# Mutating a minibinder against a PRC-barrel domain

The target was a PRC-barrel domain containing protein from Halobacteriales; the sequence used may represent a single domain of it. The binding site spanned several strands, neighbouring loops and a small helical segment, and was rich in acidic side chains.

Target sequence: MASDANITESDEGKNVVGSGGNDIGRVVEVSGGQAHVEPDPDISDTVMSKLGWGSRSEDSFPLDESDIDTVTDNEIRLRSL

Starting binder, a helical protein of 89 residues: MLLLLGLNGRNLYRYIKRIIYIEAKRFADEFFRIIRAMRRSRSRREALRYYRRLQILTQRNRIYLTPRQYRRYTRKAKRVYKRALRRLQ

Predicted starting complex, target first:
């Protein structure tokens, strides 16, 4: 079965949204098939924690493929957020 | 001190942070639009035009970015440009 959810460089710049459409962040880099996301500055600590985005002084974080529900032309939608 | 329109230090800080957020987001939207166009360049001349636009765009929006973000966007534009040049020999 071919996967339609693979992340590639063409997904750079896409908005990352929660399951309800709430803003999470933006893909700023794709490396090794993994998206790195710059969090929305208003993102809650609860959402950061659920994504495994810790208290490090980083300004972008790897997005776990298991958190991705769908990838569209305009956005990456996450499950359960 | 004049607190016309209900603006105090806390409210003013929140307003300024909102402006920075909006402008940084607008910048990033345009930046990645140009990146995608540059990746599809069909000539070295076209790639250079997109790269120059990215340099101008990023410099003009520097005040809305942290120093780390600014460096990341600058390096990104250069990497994509150099890759396009290698493809378009």
């Amino acid at each position: 079965m071919a996967s339609d959810a693979n992340i590639t460089e063409s997904d750079e710049g896409k908005n990352v949204v929660g399951s309800g459409g709430n803003d999470i962040g933006r893909v700023v880099e794709v490396s090794g098939g993994q998206a790195h996301v710059e969090p929305d500055p208003d993102i809650s600590d609860t959402v950061m924690s659920k994504l495994g985005w810790g208290s490090r002084s980083e300004d972008s974080f790897p997005l776990d493929e298991s958190d991705i529900d769908t990838v569209t032309d305009n956005e990456i939608r996450l499950r359960s957020l | 001190m004049l607190l016309l329109l209900g603006l105090n230090g806390r409210n003013l800080y929140r307003y300024i942070k909102r402006i920075i957020y909006i402008e940084a987001k607008r910048f990033a939207d345009e930046f990645f639009r140009i990146i995608r166009a540059m990746r599809r360049s069909r000539s070295r001349r076209e790639a250079l035009r997109y790269y120059r636009r990215l340099q101008i765009l990023t410099q003009r929006n520097r005040i809305y970015l942290t120093p780390r973000q600014y460096r990341r966007y600058t390096r990104k534009a250069k990497r994509v440009y150099k890759r396009a040049l290698r493809r378009l020999q």

All structures and binding effects described here were computed, and none was measured.

The binder faced the target with helices 1 and 3. At each step, mutations were made in the parent sequence, the best design up to that point, and the variant was compared with it.

## Step 1: K76A+R79I

K76A+R79I was predicted to be severely damaging. In binder helix 3, Lys76 had formed salt bridges with target Glu12 and Glu29, and Arg79 had also paired with Glu29. Alanine and isoleucine cannot complement these carboxylates, and the variant could not be placed reliably on the target. Lost charge pairing was the likely cause, though neither mutation was tested alone. The starting design remained the parent sequence.

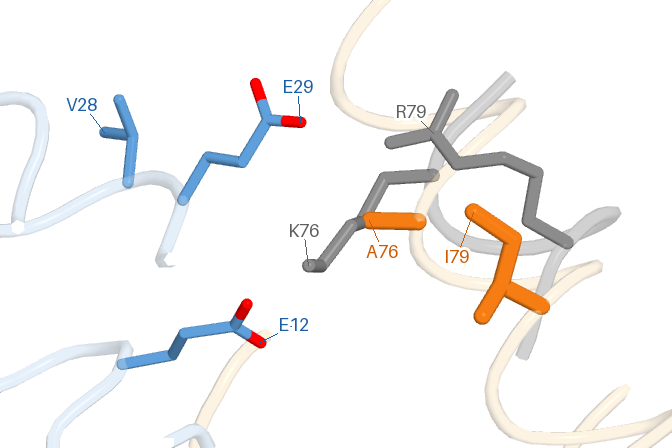
K76A+R79I is shown near target Glu12, Val28 and Glu29, with old side chains in gray, new ones in orange and target residues in blue. These views use one predicted model apiece and draw its polar contacts as dashes; only those that persist from model to model count as bonds in the text.

## Step 2: K76Y+R83F

Combining K76Y with R83F was predicted to be highly damaging. Besides the salt bridges of Lys76, this removed the one between Arg83, further along helix 3, and target Glu9. No dependable binding geometry emerged, suggesting that aromatic bulk was a poor substitute for positive charge here. The variant was discarded.

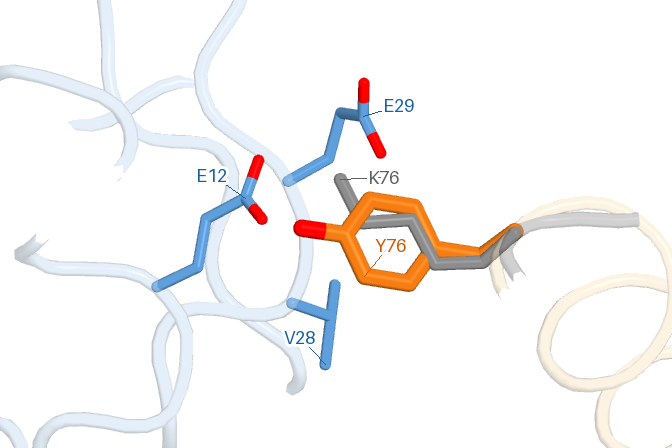
K76Y is superimposed on the parent's pose beside target Glu12, Val28 and Glu29.

## Step 3: A28W+Y73F

The variant A28W+Y73F was rejected, its effect predicted to be strongly damaging. Binder Ala28, in helix 1, had rested against target Arg26. Tryptophan reached further, to Val28 and Glu38, but binder Lys25 lost its backbone hydrogen bond to Arg26, and binder Phe32 no longer leaned on that residue. In helix 3, Tyr73 had only grazed target Val28 and Glu38, while Phe73 made no lasting contact. The large indole may have displaced neighbouring interactions, although the missing tyrosine hydroxyl could also have mattered.

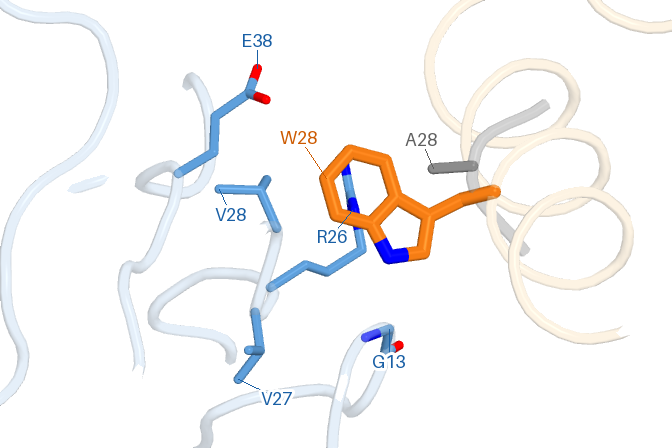
A28W is shown with target Gly13, Arg26, Val27, Val28 and Glu38.

## Step 4: F32D+R68L

For F32D+R68L, the prediction was severely damaging. Phe32, in binder helix 1, had lain across target Glu12, Gly13, Arg26 and Val28, and Arg68, in helix 3, against target Asp59. The variant's position on the target was uncertain. Aspartate removed a broad nonpolar surface and would have brought negative charge near Glu12, a plausible explanation that could not be separated from the effect of Leu68. The parent sequence was kept.

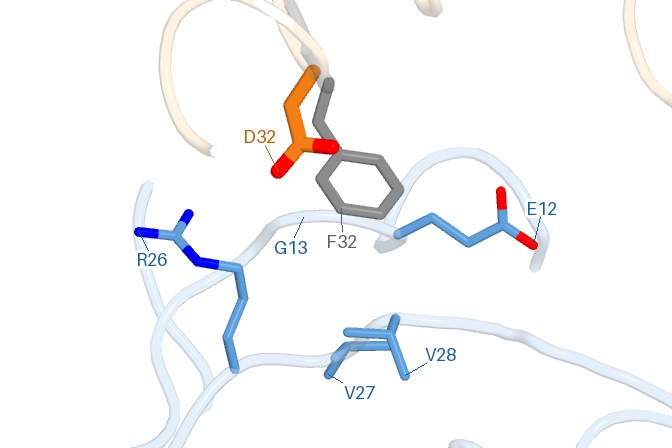
F32D is overlaid on the parent's pose among target Glu12, Gly13, Arg26, Val27 and Val28.

## Step 5: F32N+R79N

F32N+R79N was predicted to be very damaging and was dropped. The binder adopted a different pose, in which Asn32 hydrogen-bonded to target Asp42, away from the patch that phenylalanine had covered. Asn79 had no stable partner, whereas arginine had paired with target Glu29. Short, neutral amides apparently could not hold the original arrangement.

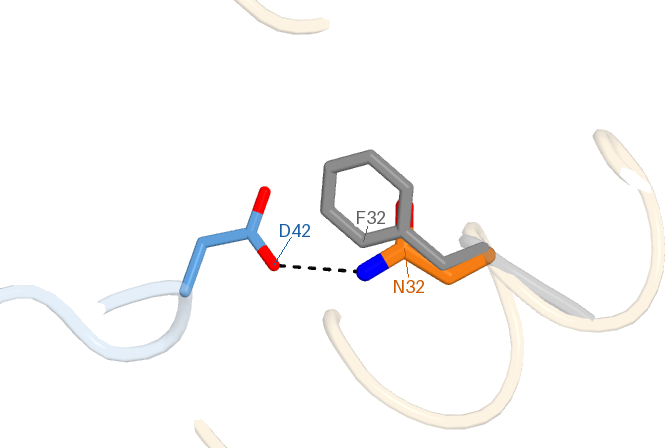
F32N is shown near target Asp42, with the parent binder superimposed on the new pose.

## Step 6: Y21H+K78E

Y21H+K78E was predicted to be advantageous and became the parent sequence. Tyr21, in binder helix 1, had hydrogen-bonded to target Asp40 and lain against Asp40 and Pro41; the smaller histidine retained only the Pro41 contact. Position 78, in helix 3, did not engage the target with either side chain.

Elsewhere, binder Gln69 gained a backbone hydrogen bond to target Asp59, and Tyr73 a hydrogen bond to target Glu38, while Lys25 lost its backbone bond to target Arg26. The binder may have settled differently, or Glu78 may have eased repulsion within its very basic helix. Neither mutation could be credited individually.

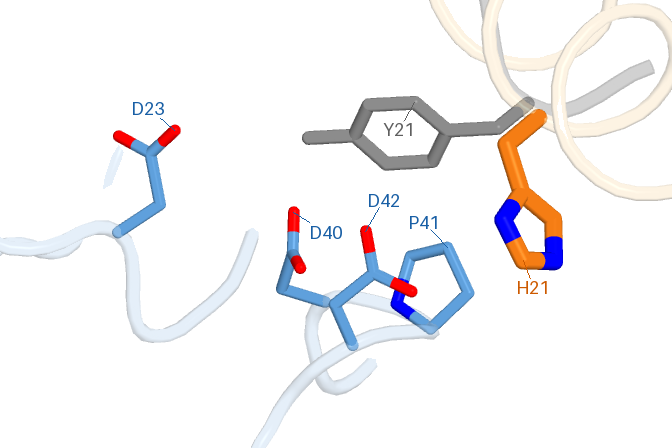
Y21H is shown beside target Asp23, Asp40, Pro41 and Asp42.

## Step 7: D29M+R39Y

Introducing D29M+R39Y was predicted to be heavily damaging. In binder helix 1, Asp29 had formed a salt bridge with target Arg26, which methionine merely brushed. Arg39 had paired with target Glu9 and Glu12; tyrosine still touched both and hydrogen-bonded to Glu12, but offered no charge. Binder Gln69 and Arg72 gained packing against target Glu38, while Gln69 lost its backbone bond to Asp59. Neutral contacts seemingly did not compensate for the lost ion pairs, and the parent sequence stood.

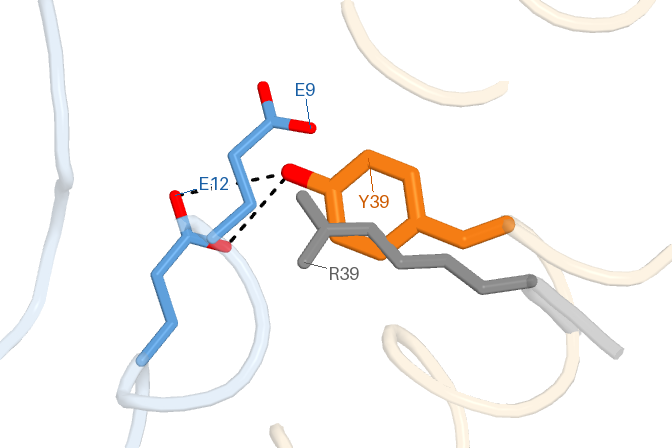
R39Y is shown with target Glu9 and Glu12.

## Step 8: A28G+F32I

The pair A28G+F32I was predicted to be severely damaging. Glycine removed the methyl group that had met target Arg26, and isoleucine replaced the flat ring one helical turn away with a shorter, branched group. No trustworthy pose resulted. Reduced packing was a likely contributor, and glycine may also have loosened helix 1. Neither mutation was retained.

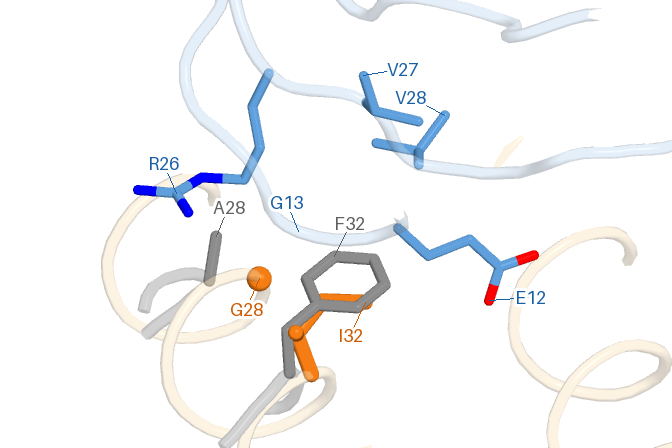
A28G+F32I is shown against target Glu12, Gly13, Arg26, Val27 and Val28.

## Step 9: F32L+R68I

Also set aside was F32L+R68I, predicted to be strongly damaging. Leu32 touched only target Glu12, giving up Gly13, Arg26 and Val28. Ile68 stayed against target Asp59 but lacked the hydrogen bond that Arg68 now made to the backbone of target Ser57. Binder Lys25, Ala28 and Tyr73 also lost their interactions with target Asp23, Arg26 and Glu38, respectively. These losses suggested that hydrophobicity alone was insufficient at position 32, and that the ring's shape helped seat the binder.

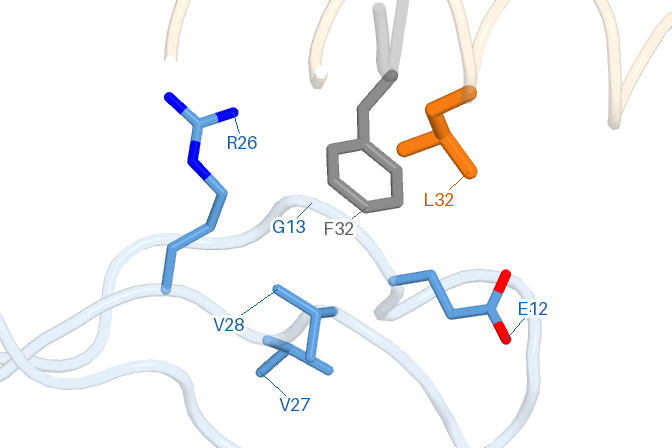
F32L is shown near target Glu12, Gly13, Arg26, Val27 and Val28.

## Step 10: F32P+Q69N

With F32P+Q69N, the change was predicted to be highly damaging. Proline removed the aromatic ring and, lacking a backbone amide hydrogen, probably disturbed helix 1. Asparagine shortened Gln69 of helix 3, which had hydrogen-bonded to target Glu38 and Asp59. The variant had no reliable pose from which to distinguish these effects, and it was discarded.

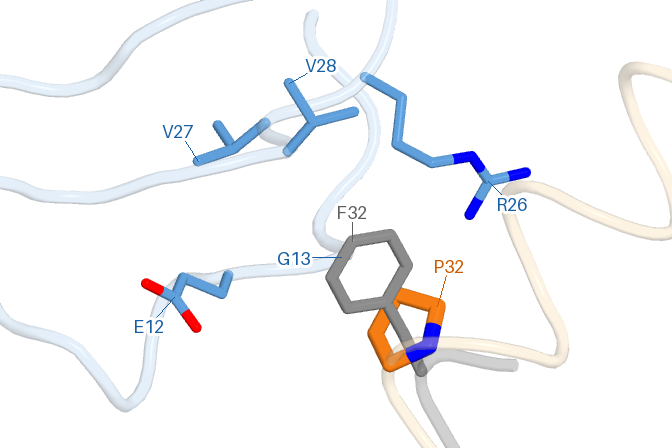
F32P is placed on the parent's pose among target Glu12, Gly13, Arg26, Val27 and Val28.

## Step 11: R36K+R68M

R36K+R68M was predicted to be advantageous, and both mutations entered the parent sequence. Arg36, in binder helix 1, had by then only skimmed target Glu12 and Gly13. Lysine kept the positive charge and hydrogen-bonded to the backbone of target Ser10. Met68 gave up arginine's bond to target Ser57 but still lay against Asp59, and binder Lys25 regained its backbone bond to target Arg26.

Either mutation could have supplied the gain. Position 68 evidently did not require a charge, so the outcomes with leucine and isoleucine there may have reflected the accompanying loss of Phe32.

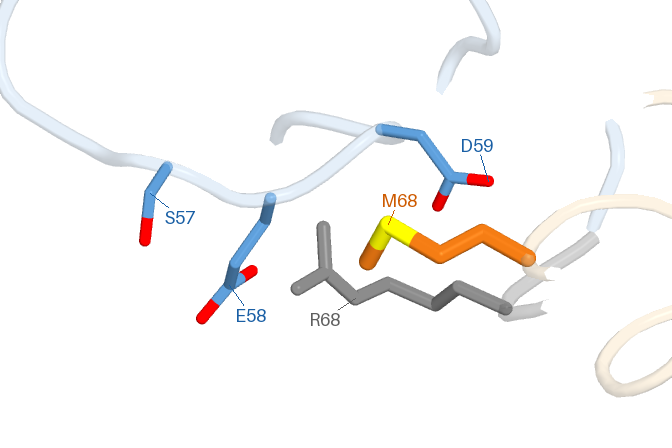
R68M is shown beside target Ser57, Glu58 and Asp59.

## Step 12: R72H+R79H

The helix 3 mutations R72H+R79H were predicted to be damaging. Arg72 had lain on target Val28 and formed a salt bridge with Asp59. Histidine touched Val28 and Glu29 and hydrogen-bonded to the Val28 backbone, but lost the ion pair, while His79 no longer engaged Glu29. Binder Thr66 gained a hydrogen bond to Asp59, whereas Lys25 lost its backbone bond to Arg26 and Lys76 its packing on Glu29. Being shorter and mostly uncharged, histidine probably suited this acidic surface less well. The parent sequence was unchanged.

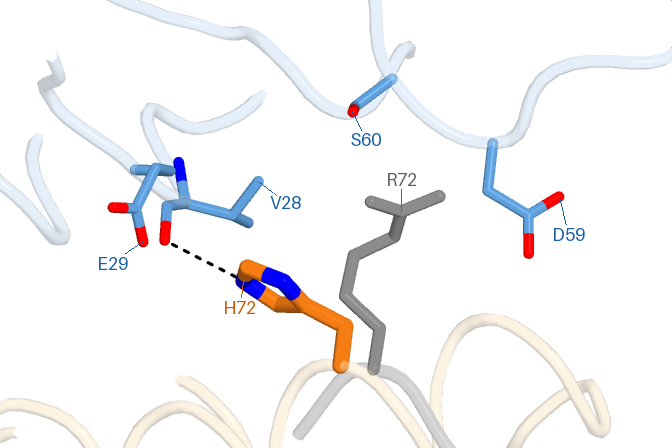
R72H is shown with target Val28, Glu29, Asp59 and Ser60.

## Step 13: R42T+R86I

R42T+R86I was predicted to be tolerated, without benefit, and was not adopted. Binder positions 42, in a loop, and 86, in helix 3, made no persistent target contact before or after, although binder Arg72 gained packing against target Asp59. Unpaired arginines here appeared dispensable.

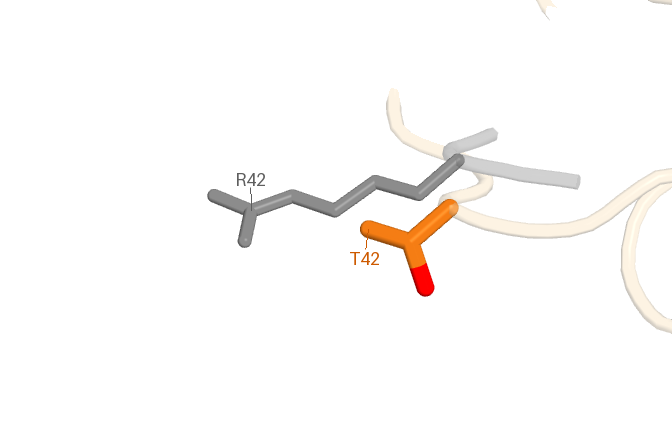
R42T is shown with no target residue near enough to draw.

## Step 14: L3P+K17R

The prediction for L3P+K17R was essentially neutral. Binder position 3, in a loop, stayed out of the interface. In helix 1, Lys17 had lacked a steady partner, whereas arginine formed a salt bridge with target Asp42; binder Lys36 also gained a hydrogen bond to the backbone of target Glu12. Why these additions brought no gain was unclear, and the parent sequence was retained.

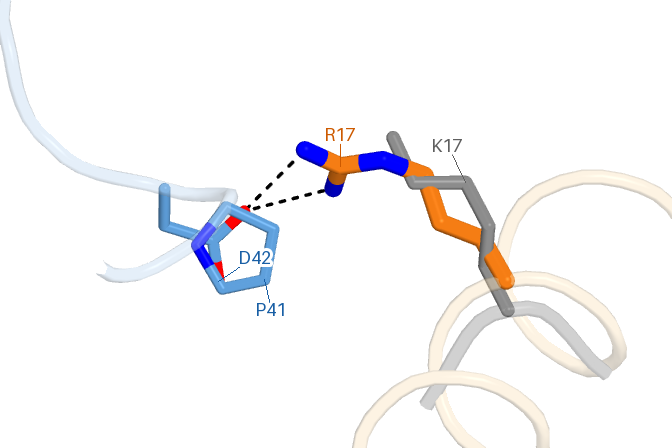
K17R is shown near target Pro41 and Asp42.

## Step 15: L12R+R42T

Pairing L12R with R42T was predicted to be tolerated. Neither binder position 12, in helix 1, nor loop position 42 engaged the target in either form. Moving a positive charge between such sites offered no evident advantage, so the variant was not kept.

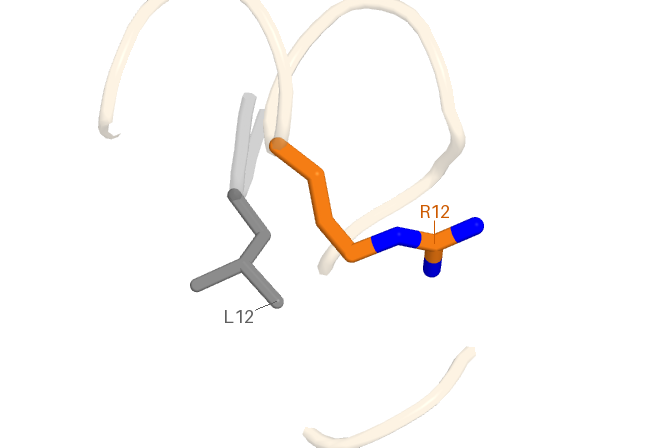
L12R is shown with no target residue within drawing range.

## Step 16: R62A+I63M

R62A+I63M left predicted binding about the same and did not replace the parent sequence. Both positions lay in binder helix 2 and had no regular contact with the target before or after, which probably explained their tolerance.

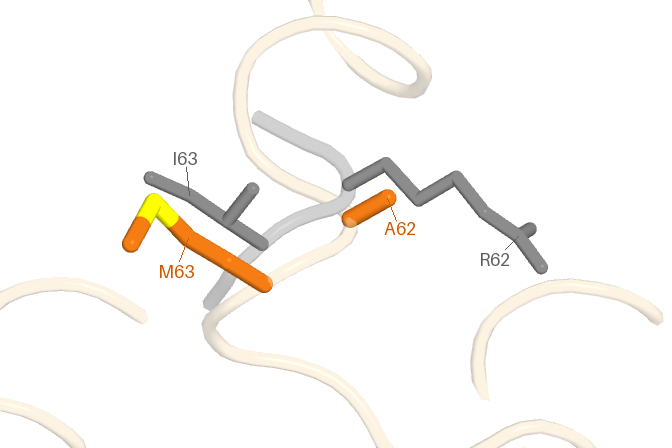
R62A+I63M is shown without target residues, none being close enough.

## Step 17: R18M+R44P

R18M+R44P was predicted to be tolerated but was not carried forward. The binder's Arg18, in helix 1, and Arg44, in helix 2, had no steady target partners, nor did their replacements. Positive charge seemed to matter little where it was unpaired.

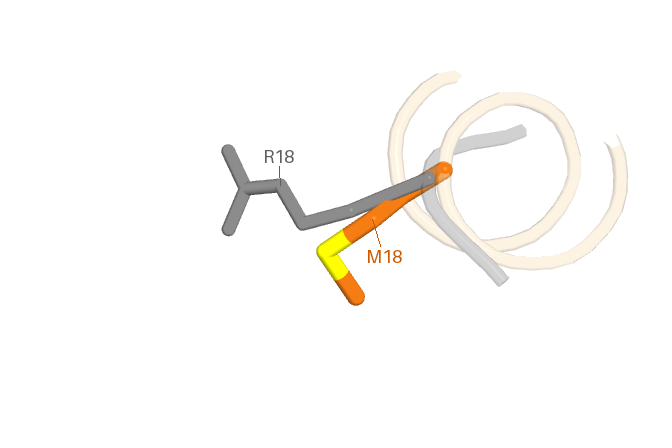
R18M is shown with no target residue nearby.

## The resulting design

The best design came from step 11 and carried Y21H+R36K+R68M+K78E. It was predicted to bind better than the starting design, with a confidently modelled interface.

Final sequence: MLLLLGLNGRNLYRYIKRIIHIEAKRFADEFFRIIKAMRRSRSRREALRYYRRLQILTQRNRIYLTPMQYRRYTRKAERVYKRALRRLQ

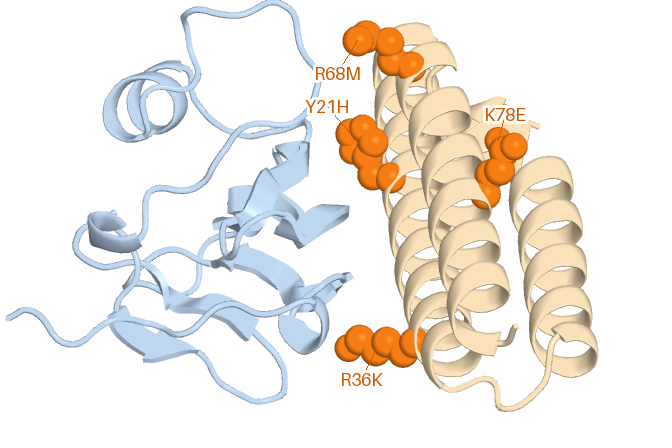
The final complex is shown with the target in pale blue, the binder in pale orange and side chains that differ from the start as orange spheres.

## What the target wants from a binder

Because mutations came in pairs, individual preferences remained inferences. In binder helix 1, the predictions favored aromatic Phe32 over the target's Glu12, Gly13, Arg26 and Val28, with small Ala28 and acidic Asp29 against Arg26. Binder Lys25 paired with target Asp23 and Asp40, and Arg39 with Glu9 and Glu12. His21 and Lys36 suited target Pro41 and the Ser10 backbone, respectively.

In helix 3, the predictions favored long, basic side chains: Arg72 for target Asp59, Lys76 for Glu12 and Glu29, Arg79 for Glu29, and Arg83 for Glu9. Binder Gln69 and Tyr73 supplied hydrogen bonds to target Glu38, while uncharged Met68 was acceptable against Asp59.

The predictions argued against replacing Phe32 with smaller residues, placing tryptophan or glycine at binder position 28, and neutralizing the established salt bridges. Positions outside the interface generally accepted change, and additional contacts alone did not ensure better predicted binding.